Changing a minibinder against a DUF3850 domain from Plesiomonas

The surface this binder covers on its target, a DUF3850 domain-containing protein from Plesiomonas, is a stretch of strands bordered by loops and a helix. It offers valine, alanine, methionine and proline side chains, with a few charged residues among them. The 76-residue binder lays its first two helices across it. Every structure and every change in binding described here comes from computation, not measurement.

Target sequence: MEAASRASGWYKVQMFDEPRSELAAYDAESGEWFVNGDNERFQDKHFSFIGKKMVMAPSGELMPIKENVMPTGRVHELKILPQFFNSVIRGDKRAELRKNDRDYQVGDALMLREWTEDHGYSGMVTAHIISDVSDVGFIAEGYVMLSMYKPVEHINAVLVNAPQFVTIRCSL

Starting binder: MEKKEEIKELRSKLADNVKEILKSGNVEAVIKAIVLTELSNEVVIKFNGSKDEKIEELEKLIKASEDKIAELRAQQ

The predicted pose of the binder on its target:
């Protein structure tokens, strides 16, 4: 069935008008979703975000299977110069080359704060999730390339097409 | 204090709150924290209001971040 391109299982989802994500069961044969505590059936279009299929971690928690990694709860606050900050905000820059002095791991958050030597922090900030840590010591000793993504990019695409969600979500 | 400095302090406070929310590791909280940073950037970049109006909008974002922190703490 063409609607069954996604495997049956549990996924992390978020509804357009809900501030919280939820666990939902997808049935690949029907192409429908069950959200916990709700008798209604839902379709893909009812969600602002559909994560990757969850798997059971050794801790017993459900985790996404693919590149949508679960946040680890570790946060790395980093200074970034304005020209690079602007490139990140535009979506053009998706990686950071950094000295590996902080034990960066997949699922850690990068909190990039715009900063200059002359003026300090501007107050502009963006946060991304590390999707990959590549050792580039063969070129730059002690350095790693941090590939990162903003989960909000999927939500931003929804927010750009439906800007009322930004206002409504903030007010909640 | 000067309105310029107050705006800078409010943005720093929001950033501190966002950092706390990110530390929760909770997917929906992390997404909300990231959205709060995007909205804060838009207040600075795209909002054509007075400095007082910018302060008011930033205070709303800070309140939202504080409410989320309180919610996360209540779950422990």
């Amino acid at each position: 069935m063409e609607a069954a391109s996604r495997a049956s299982g549990w996924y992390k989802v978020q509804m357009f008008d809900e501030p919280r994500s939820e666990l939902a069961a997808y049935d690949a044969e029907s192409g429908e979703w069950f959200v916990n505590g709700d008798n209604e059936r839902f379709q893909d279009k009812h969600f602002s975000f559909i994560g990757k299929k969850m798997v059971m971690a050794p801790s017993g928690e459900l985790m996404p299977i693919k590149e949508n990694v679960m946040p680890t709860g570790r946060v790395h606050e980093l200074k970034i110069l304005p020209q690079f900050f602007n490139s990140v905000i535009r979506g053009d820059k998706r990686a950071e080359l950094r000295k590996n002095d902080r034990d960066y791991q997949v699922g850690d958050a990068l909190m990039l704060r715009e900063w200059t030597e002359d003026h300090g922090y501007s107050g502009m900030v963006t946060a991304h999730i590390i999707s990959d840590v590549s050792d580039v010591g063969f070129i730059a000793e002690g350095y790693v390339m941090l590939s990162m993504y903003k989960p909000v990019e999927h939500i931003n695409a929804v927010l750009v097409n439906a800007p009322q969600f930004v206002t409504i979500r903030c007010s909640l | 204090m000067e309105k310029k400095e107050e705006i800078k302090e409010l943005r720093s406070k929001l950033a501190d709150n966002v950092k706390e929310i990110l530390k929760s590791g909770n997917v929906e909280a992390v997404i909300k924290a990231i959205v709060l940073t995007e909205l804060s950037n838009e207040v600075v970049i795209k909002f054509n209001g007075s400095k007082d109006e910018k302060i008011e909008e930033l205070e709303k974002l800070i309140k939202a971040s504080e409410d989320k922190i309180a919610e996360l703490r209540a779950q422990q």

Each mutant is made from the working design, the best binder so far, and compared with it. Changes are always in the binder.

What is the expected effect of Val30Lys + Ile34Asn on binding? It is expected to diminish binding greatly. In the binder's second helix, Val30 rests on target Pro71, and Ile34 on target Ala127, Lys150 and Pro151. The mutant has no reliable modelled placement. Putting a charge and an amide against this largely nonpolar patch is probably costly, though the pair does not reveal each change's share.

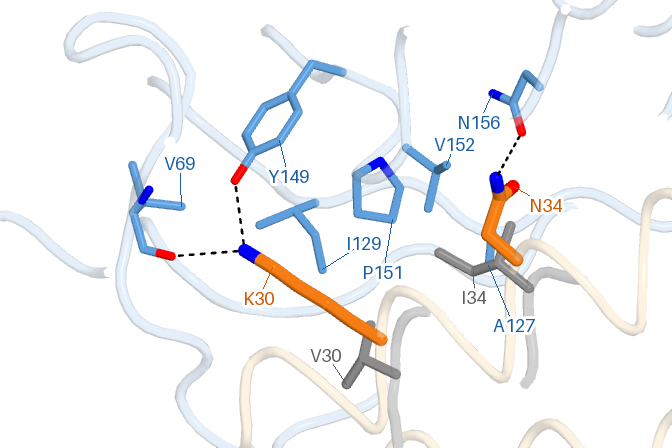
Val30Lys + Ile34Asn near target Ala127, Ile129 and Pro151, with old side chains gray, new ones orange and target residues blue. The close-ups each come from a single predicted structure, whose polar contacts are dashed; the text counts only contacts that most of the models share.

Would Gly25Ala hurt how the binder sticks to the target? No, it is predicted to have no real effect. Gly25, in the loop between the first two helices, grazes target Pro71 and Gly73, and alanine adds only a brush with Thr72. The binder shifts, gaining some contacts and losing others, with no net benefit.

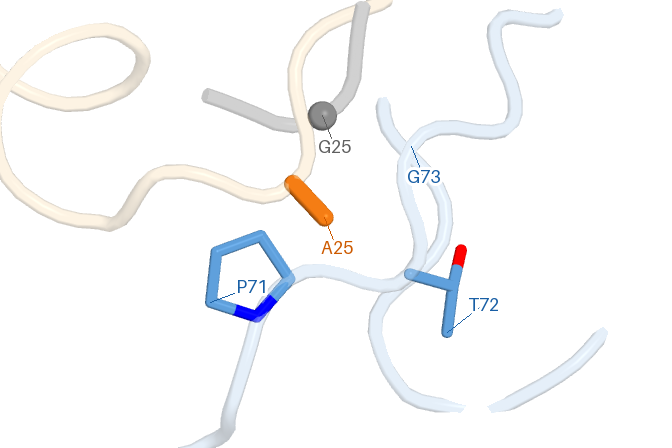
Gly25Ala beside target Pro71, Thr72 and Gly73.

Is the Glu38Gln mutant predicted to bind more tightly than the working design? No, about as tightly. Glu38, in the second helix, forms a salt bridge with target Lys150. Glutamine hydrogen-bonds to the same lysine and also touches target Ile155, so a neutral partner appears to serve as well as a charged one.

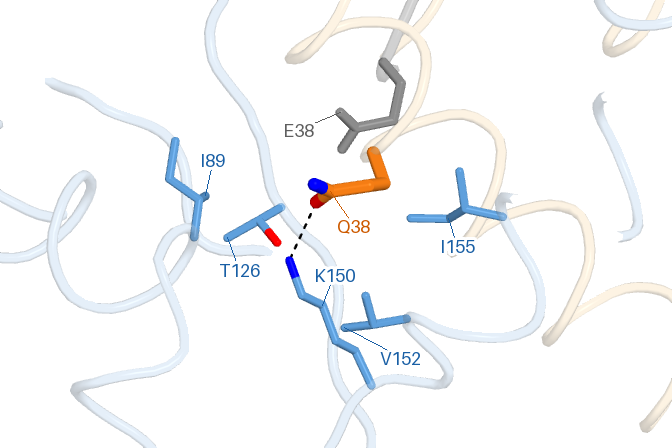
Glu38Gln with target Lys150, Val152 and Ile155.

What should Asn41Lys do to binding? It is expected to weaken it sharply. Asn41, farther along the second helix, lies against target Met124 and hydrogen-bonds to the backbone of Val125. Lysine keeps the methionine contact and reaches target Ile89, but the hydrogen bond disappears and the binder shifts. The new positive charge also sits near target Lys150, so repulsion may compound the lost bond.

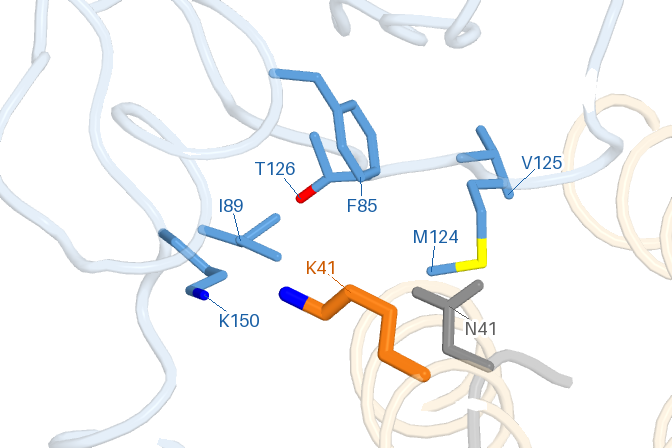
Asn41Lys among target Ile89, Met124, Val125 and Lys150.

Would Val27Ser + Val35Leu hurt binding? No, the pair is predicted to help. At the start of the second helix, Val27 touches target Met70 and Pro71, while serine keeps only the proline. Val35 rests on target Val152, whereas leucine just grazes Ile155. The binder shifts, and its Leu22 gains target Ala109. The thinner local contacts do not explain the gain, and neither change can be credited alone. Both enter the working design.

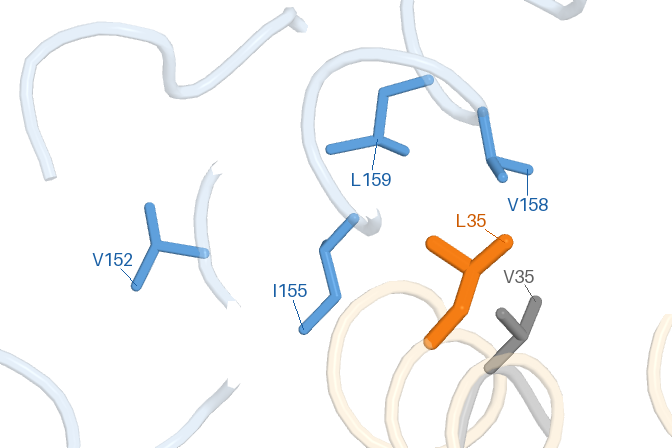
Val35Leu near target Val152, Ile155 and Val158.

Does Val30Gln give tighter predicted binding than the new working design? No, far weaker. Glutamine meets the same target residues as valine now does, Pro71 and Ile129, but brings a polar amide to them. The binder moves, its Ser27 leaves Pro71, and its Asp16 approaches the like charge of target Glu77. Together with the earlier mutant containing Lys30, this suggests a site that needs a compact nonpolar side chain.

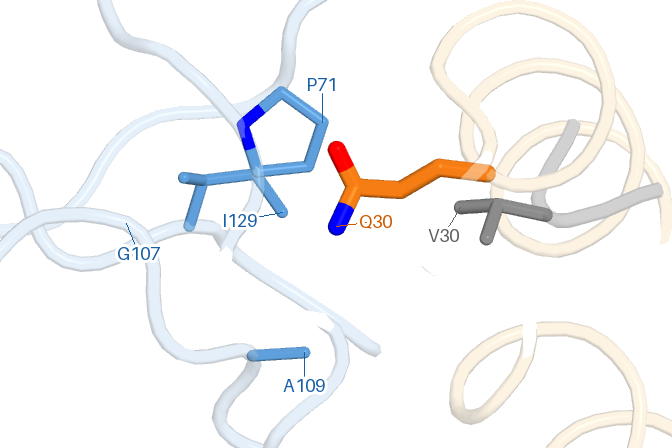
Val30Gln with target Pro71, Ala109 and Ile129.

How is Ile31Ala expected to affect binding? It should enhance it. Ile31, in the second helix, presses on target Pro151, which alanine only skims. The binder shifts and its Lys23 leaves target Val75. Lost contacts hardly account for an improvement, but removing bulk may let the helix settle more comfortably. Ala31 is carried forward.

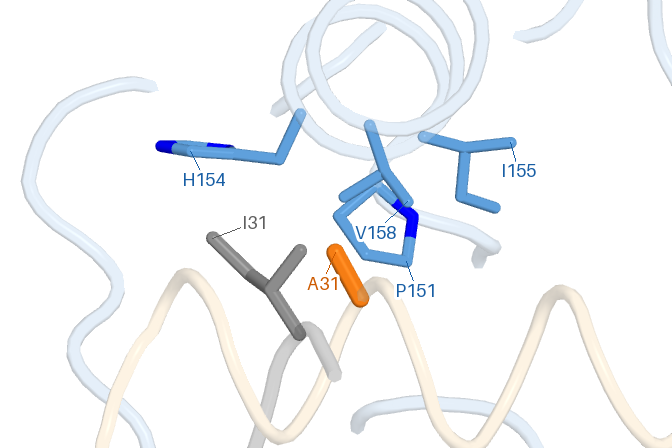
Ile31Ala near target Pro151, His154 and Ile155.

Would Ala15Pro + Ser27Arg harm the binder's hold? Yes, it is predicted to do severe harm. Ala15, in the first helix, lightly touches target Met111 and Val125, and Ser27 sits on target Pro71. No dependable complex emerges for the mutant. Proline lacks the backbone NH needed within a helix and is a natural suspect, but the long, charged arginine could also contribute.

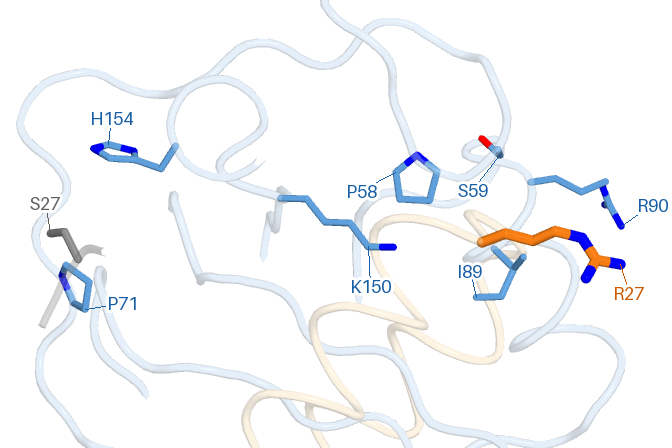
Ser27Arg, with the mutant laid onto the earlier design's pose, and target residues including Pro58, Ser59 and Pro71.

Is the Leu22His + Ser27Ala mutant modelled to bind more tightly than the working design? No, much less tightly. Leu22, late in the first helix, covers target Val75, Ala109 and Met111. Histidine loses the methionine, while Ala27 keeps target Pro71 and adds Glu67 as the binder shifts. A polar ring in that hydrophobic cluster seems the likelier cause, although the changes are not separated.

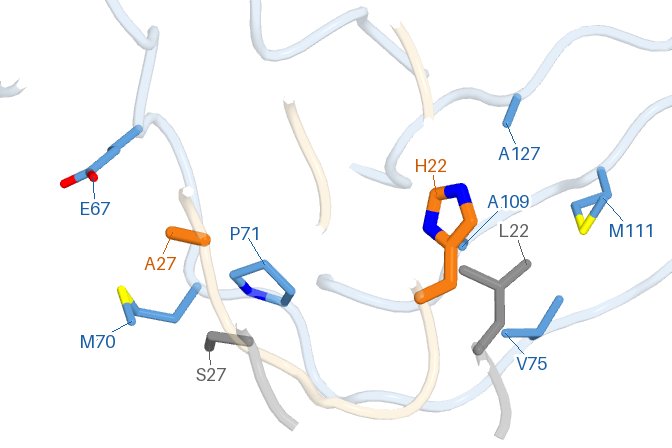
Leu22His + Ser27Ala with target Glu67, Pro71, Val75, Ala109 and Met111.

What effect is expected from Glu28Val + Glu42Phe? Binding is expected to diminish. Both sites lie in the second helix, and position 28 has no lasting target contact before or after. Glu42 forms a salt bridge with target Arg169, which phenylalanine trades for packing on Leu159 and Val166. The binder shifts and its Lys32 reaches target Leu172. The added packing may not repay the lost charge pair, though Val28 could play a part.

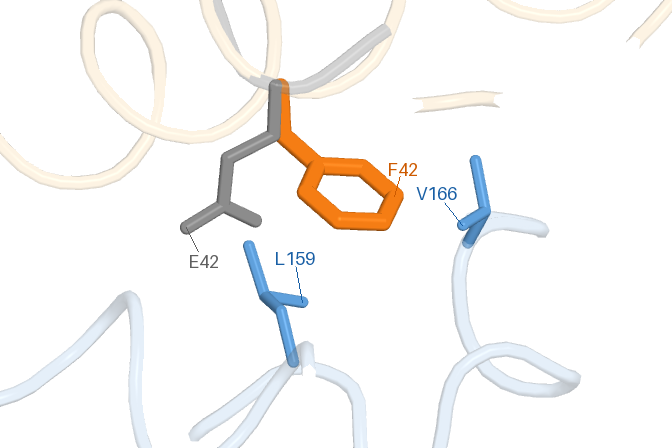
Glu42Phe beside target Leu159 and Val166, with the old binder laid onto the new pose.

Would Thr37Tyr hurt binding? Yes, the predicted damage is large. Threonine and tyrosine both rest on target Val125 from the second helix, so the ring finds no new partner. The binder shifts, bringing its Ala31 onto target Pro151 and taking its Arg11 off target Gly123. The long, rigid side chain may not fit against this strand.

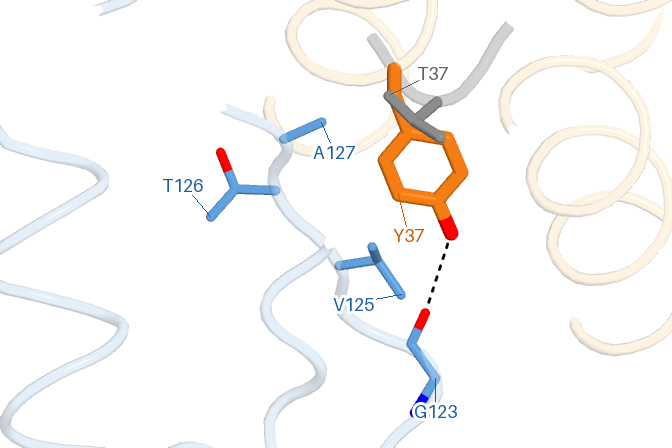
Thr37Tyr with target Gly123, Val125, Thr126 and Ala127.

Is Glu38Arg predicted to tighten binding relative to the working design? No, it leaves it about the same. Arginine gives up the salt bridge to target Lys150 and only brushes that residue, Met63 and Val152 in a shifted pose. Since both neutralizing and reversing the charge are tolerated, this bridge seems to contribute little.

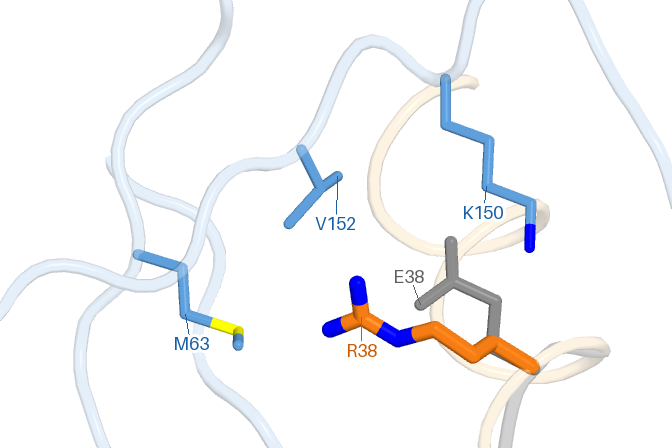
Glu38Arg near target Met63, Lys150 and Val152, with the old binder laid onto the new pose.

What is Leu35Lys + Glu42Leu expected to do to binding? It should weaken it. Leu35 now lies on target Ile155, whereas lysine lies against Glu153. Leu42 touches target Leu159 in place of the salt bridge to Arg169, and the binder shifts. Both mutants that remove this bridge fare worse, which hints that it matters, but each carries a second change, here one that sacrifices hydrophobic packing.

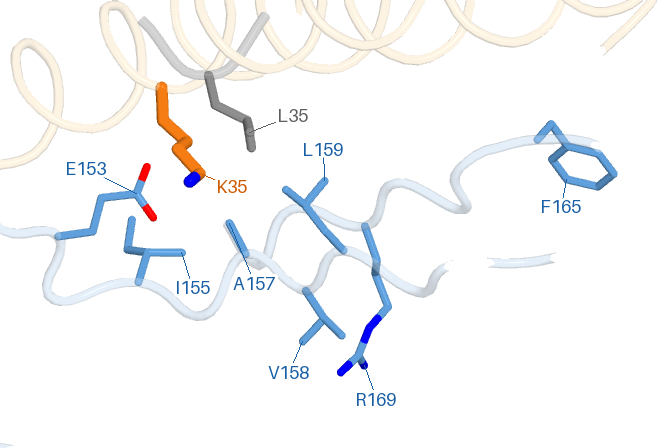
Leu35Lys near target Glu153, Ile155 and Val158.

Would Leu22Pro hurt how the binder sticks? Yes, it is predicted to hurt badly. With proline replacing the leucine that covers target Val75, Ala109 and Met111, the binder finds no convincing position. Proline offers less reach and probably distorts the first helix too. This fits the histidine result in suggesting that leucine suits the site.

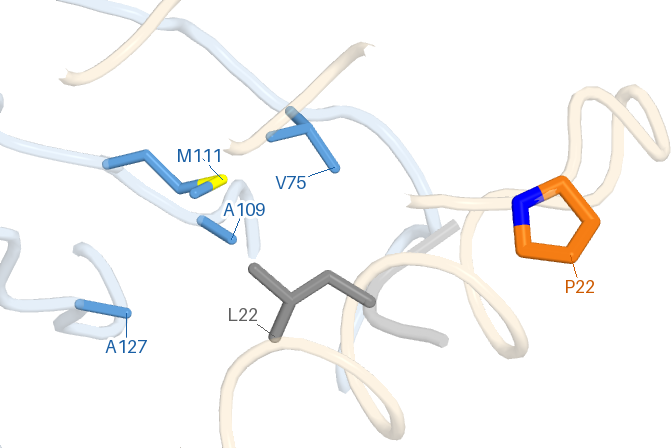
Leu22Pro by target Val75, Ala109 and Met111, with the mutant laid onto the earlier design's pose.

Should the Gly25Ile mutant bind more tightly than the working design? No, it is modelled to bind about equally. Like alanine before it, isoleucine only skims target Pro71, Thr72 and Gly73. This loop position appears to lie at the rim of the interface, where extra bulk has little to grip.

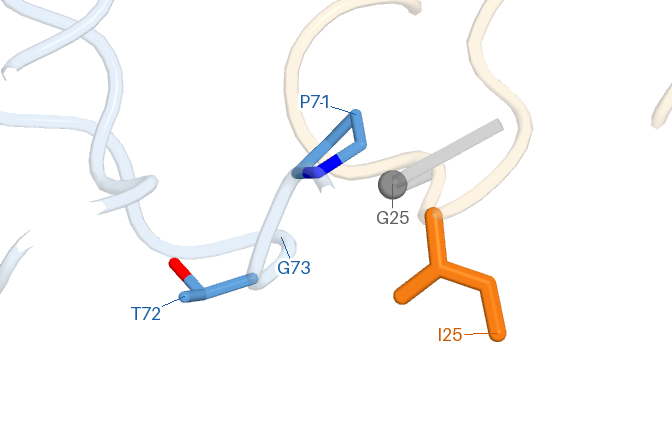
Gly25Ile beside target Pro71, Thr72 and Gly73, with the old binder laid onto the new pose.

What is the expected effect of Lys19Val? It should have essentially none on binding. Lys19, in the first helix, lies on target Met111 and forms a salt bridge with Glu77. Valine keeps only the methionine, while binder Ala15 gains target Val125 and binder Lys23 regains target Val75. Either the new packing offsets the bridge or the bridge is worth little.

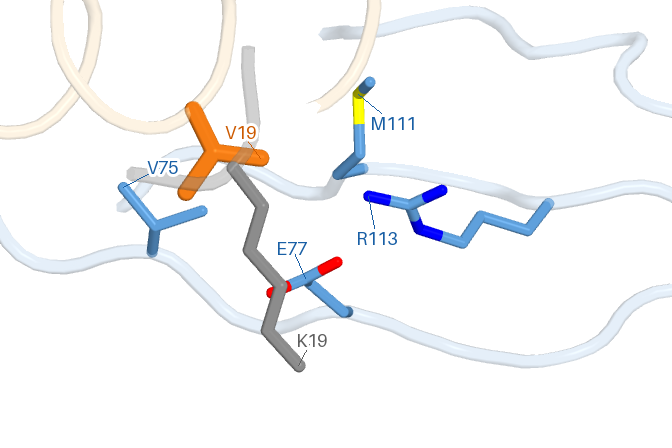
Lys19Val with target Val75, Glu77 and Met111.

Would Arg11Leu hurt binding? No, it is predicted to help. Arg11, in the first helix, lies against target Gly123 and no longer makes its starting hydrogen bond to the backbone of Ser122. Leucine keeps the glycine contact, and binder Lys8 gains target Ser122. Glycine leaves the backbone exposed, and a shorter, uncharged side chain may cover it at less cost. Leu11 joins the working design.

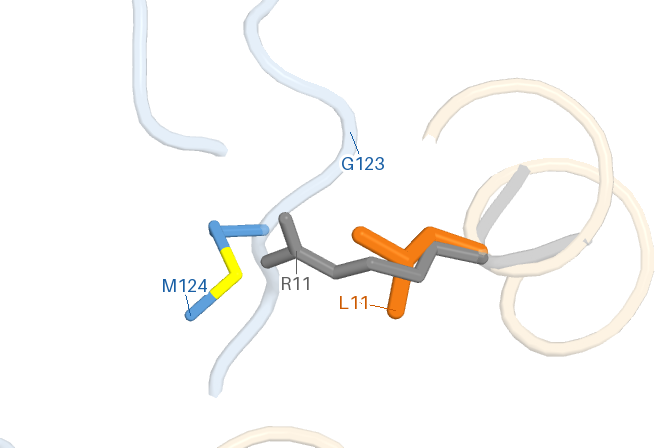
Arg11Leu beside target Gly123 and Met124, with the old binder laid onto the new pose.

Does Thr37Leu give tighter predicted binding than the working design? No, much the same. Threonine now just grazes target Val125 and Ala127, while leucine packs against both and Thr126, and binder Ala31 gains target Pro151. The fuller contact brings no evident benefit, so the change is not kept. The site seems to have room for leucine, though not for tyrosine.

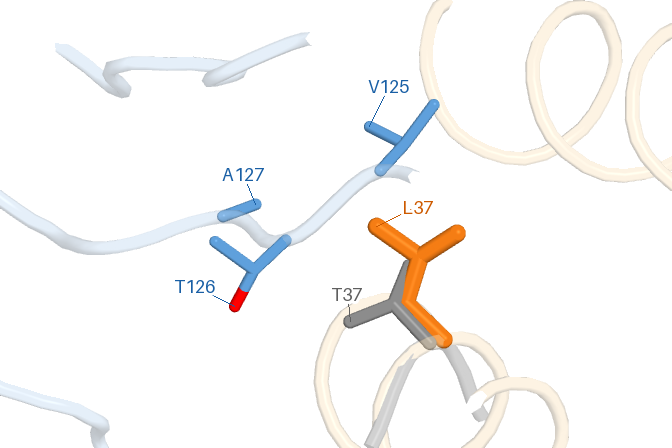
Thr37Leu against target Val125, Thr126 and Ala127.

The best design overall carries Arg11Leu + Val27Ser + Ile31Ala + Val35Leu. It is predicted to bind far better than the starting binder, with a confidently modelled interface.

Final binder: MEKKEEIKELLSKLADNVKEILKSGNSEAVAKAILLTELSNEVVIKFNGSKDEKIEELEKLIKASEDKIAELRAQQ

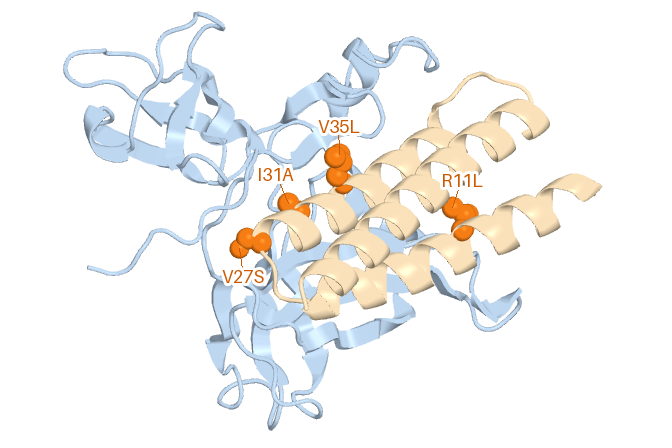
The whole final complex, with the target pale blue, the binder pale orange and side chains that differ from the start as orange spheres.

The predictions favor a nonpolar core on this target: binder Leu22 on target Val75, Ala109 and Met111, binder Val30 on target Pro71 and Ile129, and binder Ile34 on the target's Ala127 to Ile129 strand, Lys150 and Pro151. The case for Ile34 rests on its contacts and one paired change. Binder Asn41 adds a short amide that bonds to the backbone of target Val125, while binder Val44 and Ile45, both untested, cover target Met124.

Around that core, the predictions favor leucine at binder position 11, small alanine at 31, and serine at 27 paired with leucine at 35. In the final model, Ala31 meets target Ile65, and Leu35 meets target Ala57 and Met63. Glu42 is tentatively worth keeping, although its salt bridge is absent from that model. Binder positions 19, 25 and 38 tolerate the replacements tried, and 37 accepts threonine or leucine. The things to avoid are polar or charged side chains in the nonpolar core, proline within the first helix, tyrosine at 37, and lysine at 41 beside the target's Lys150.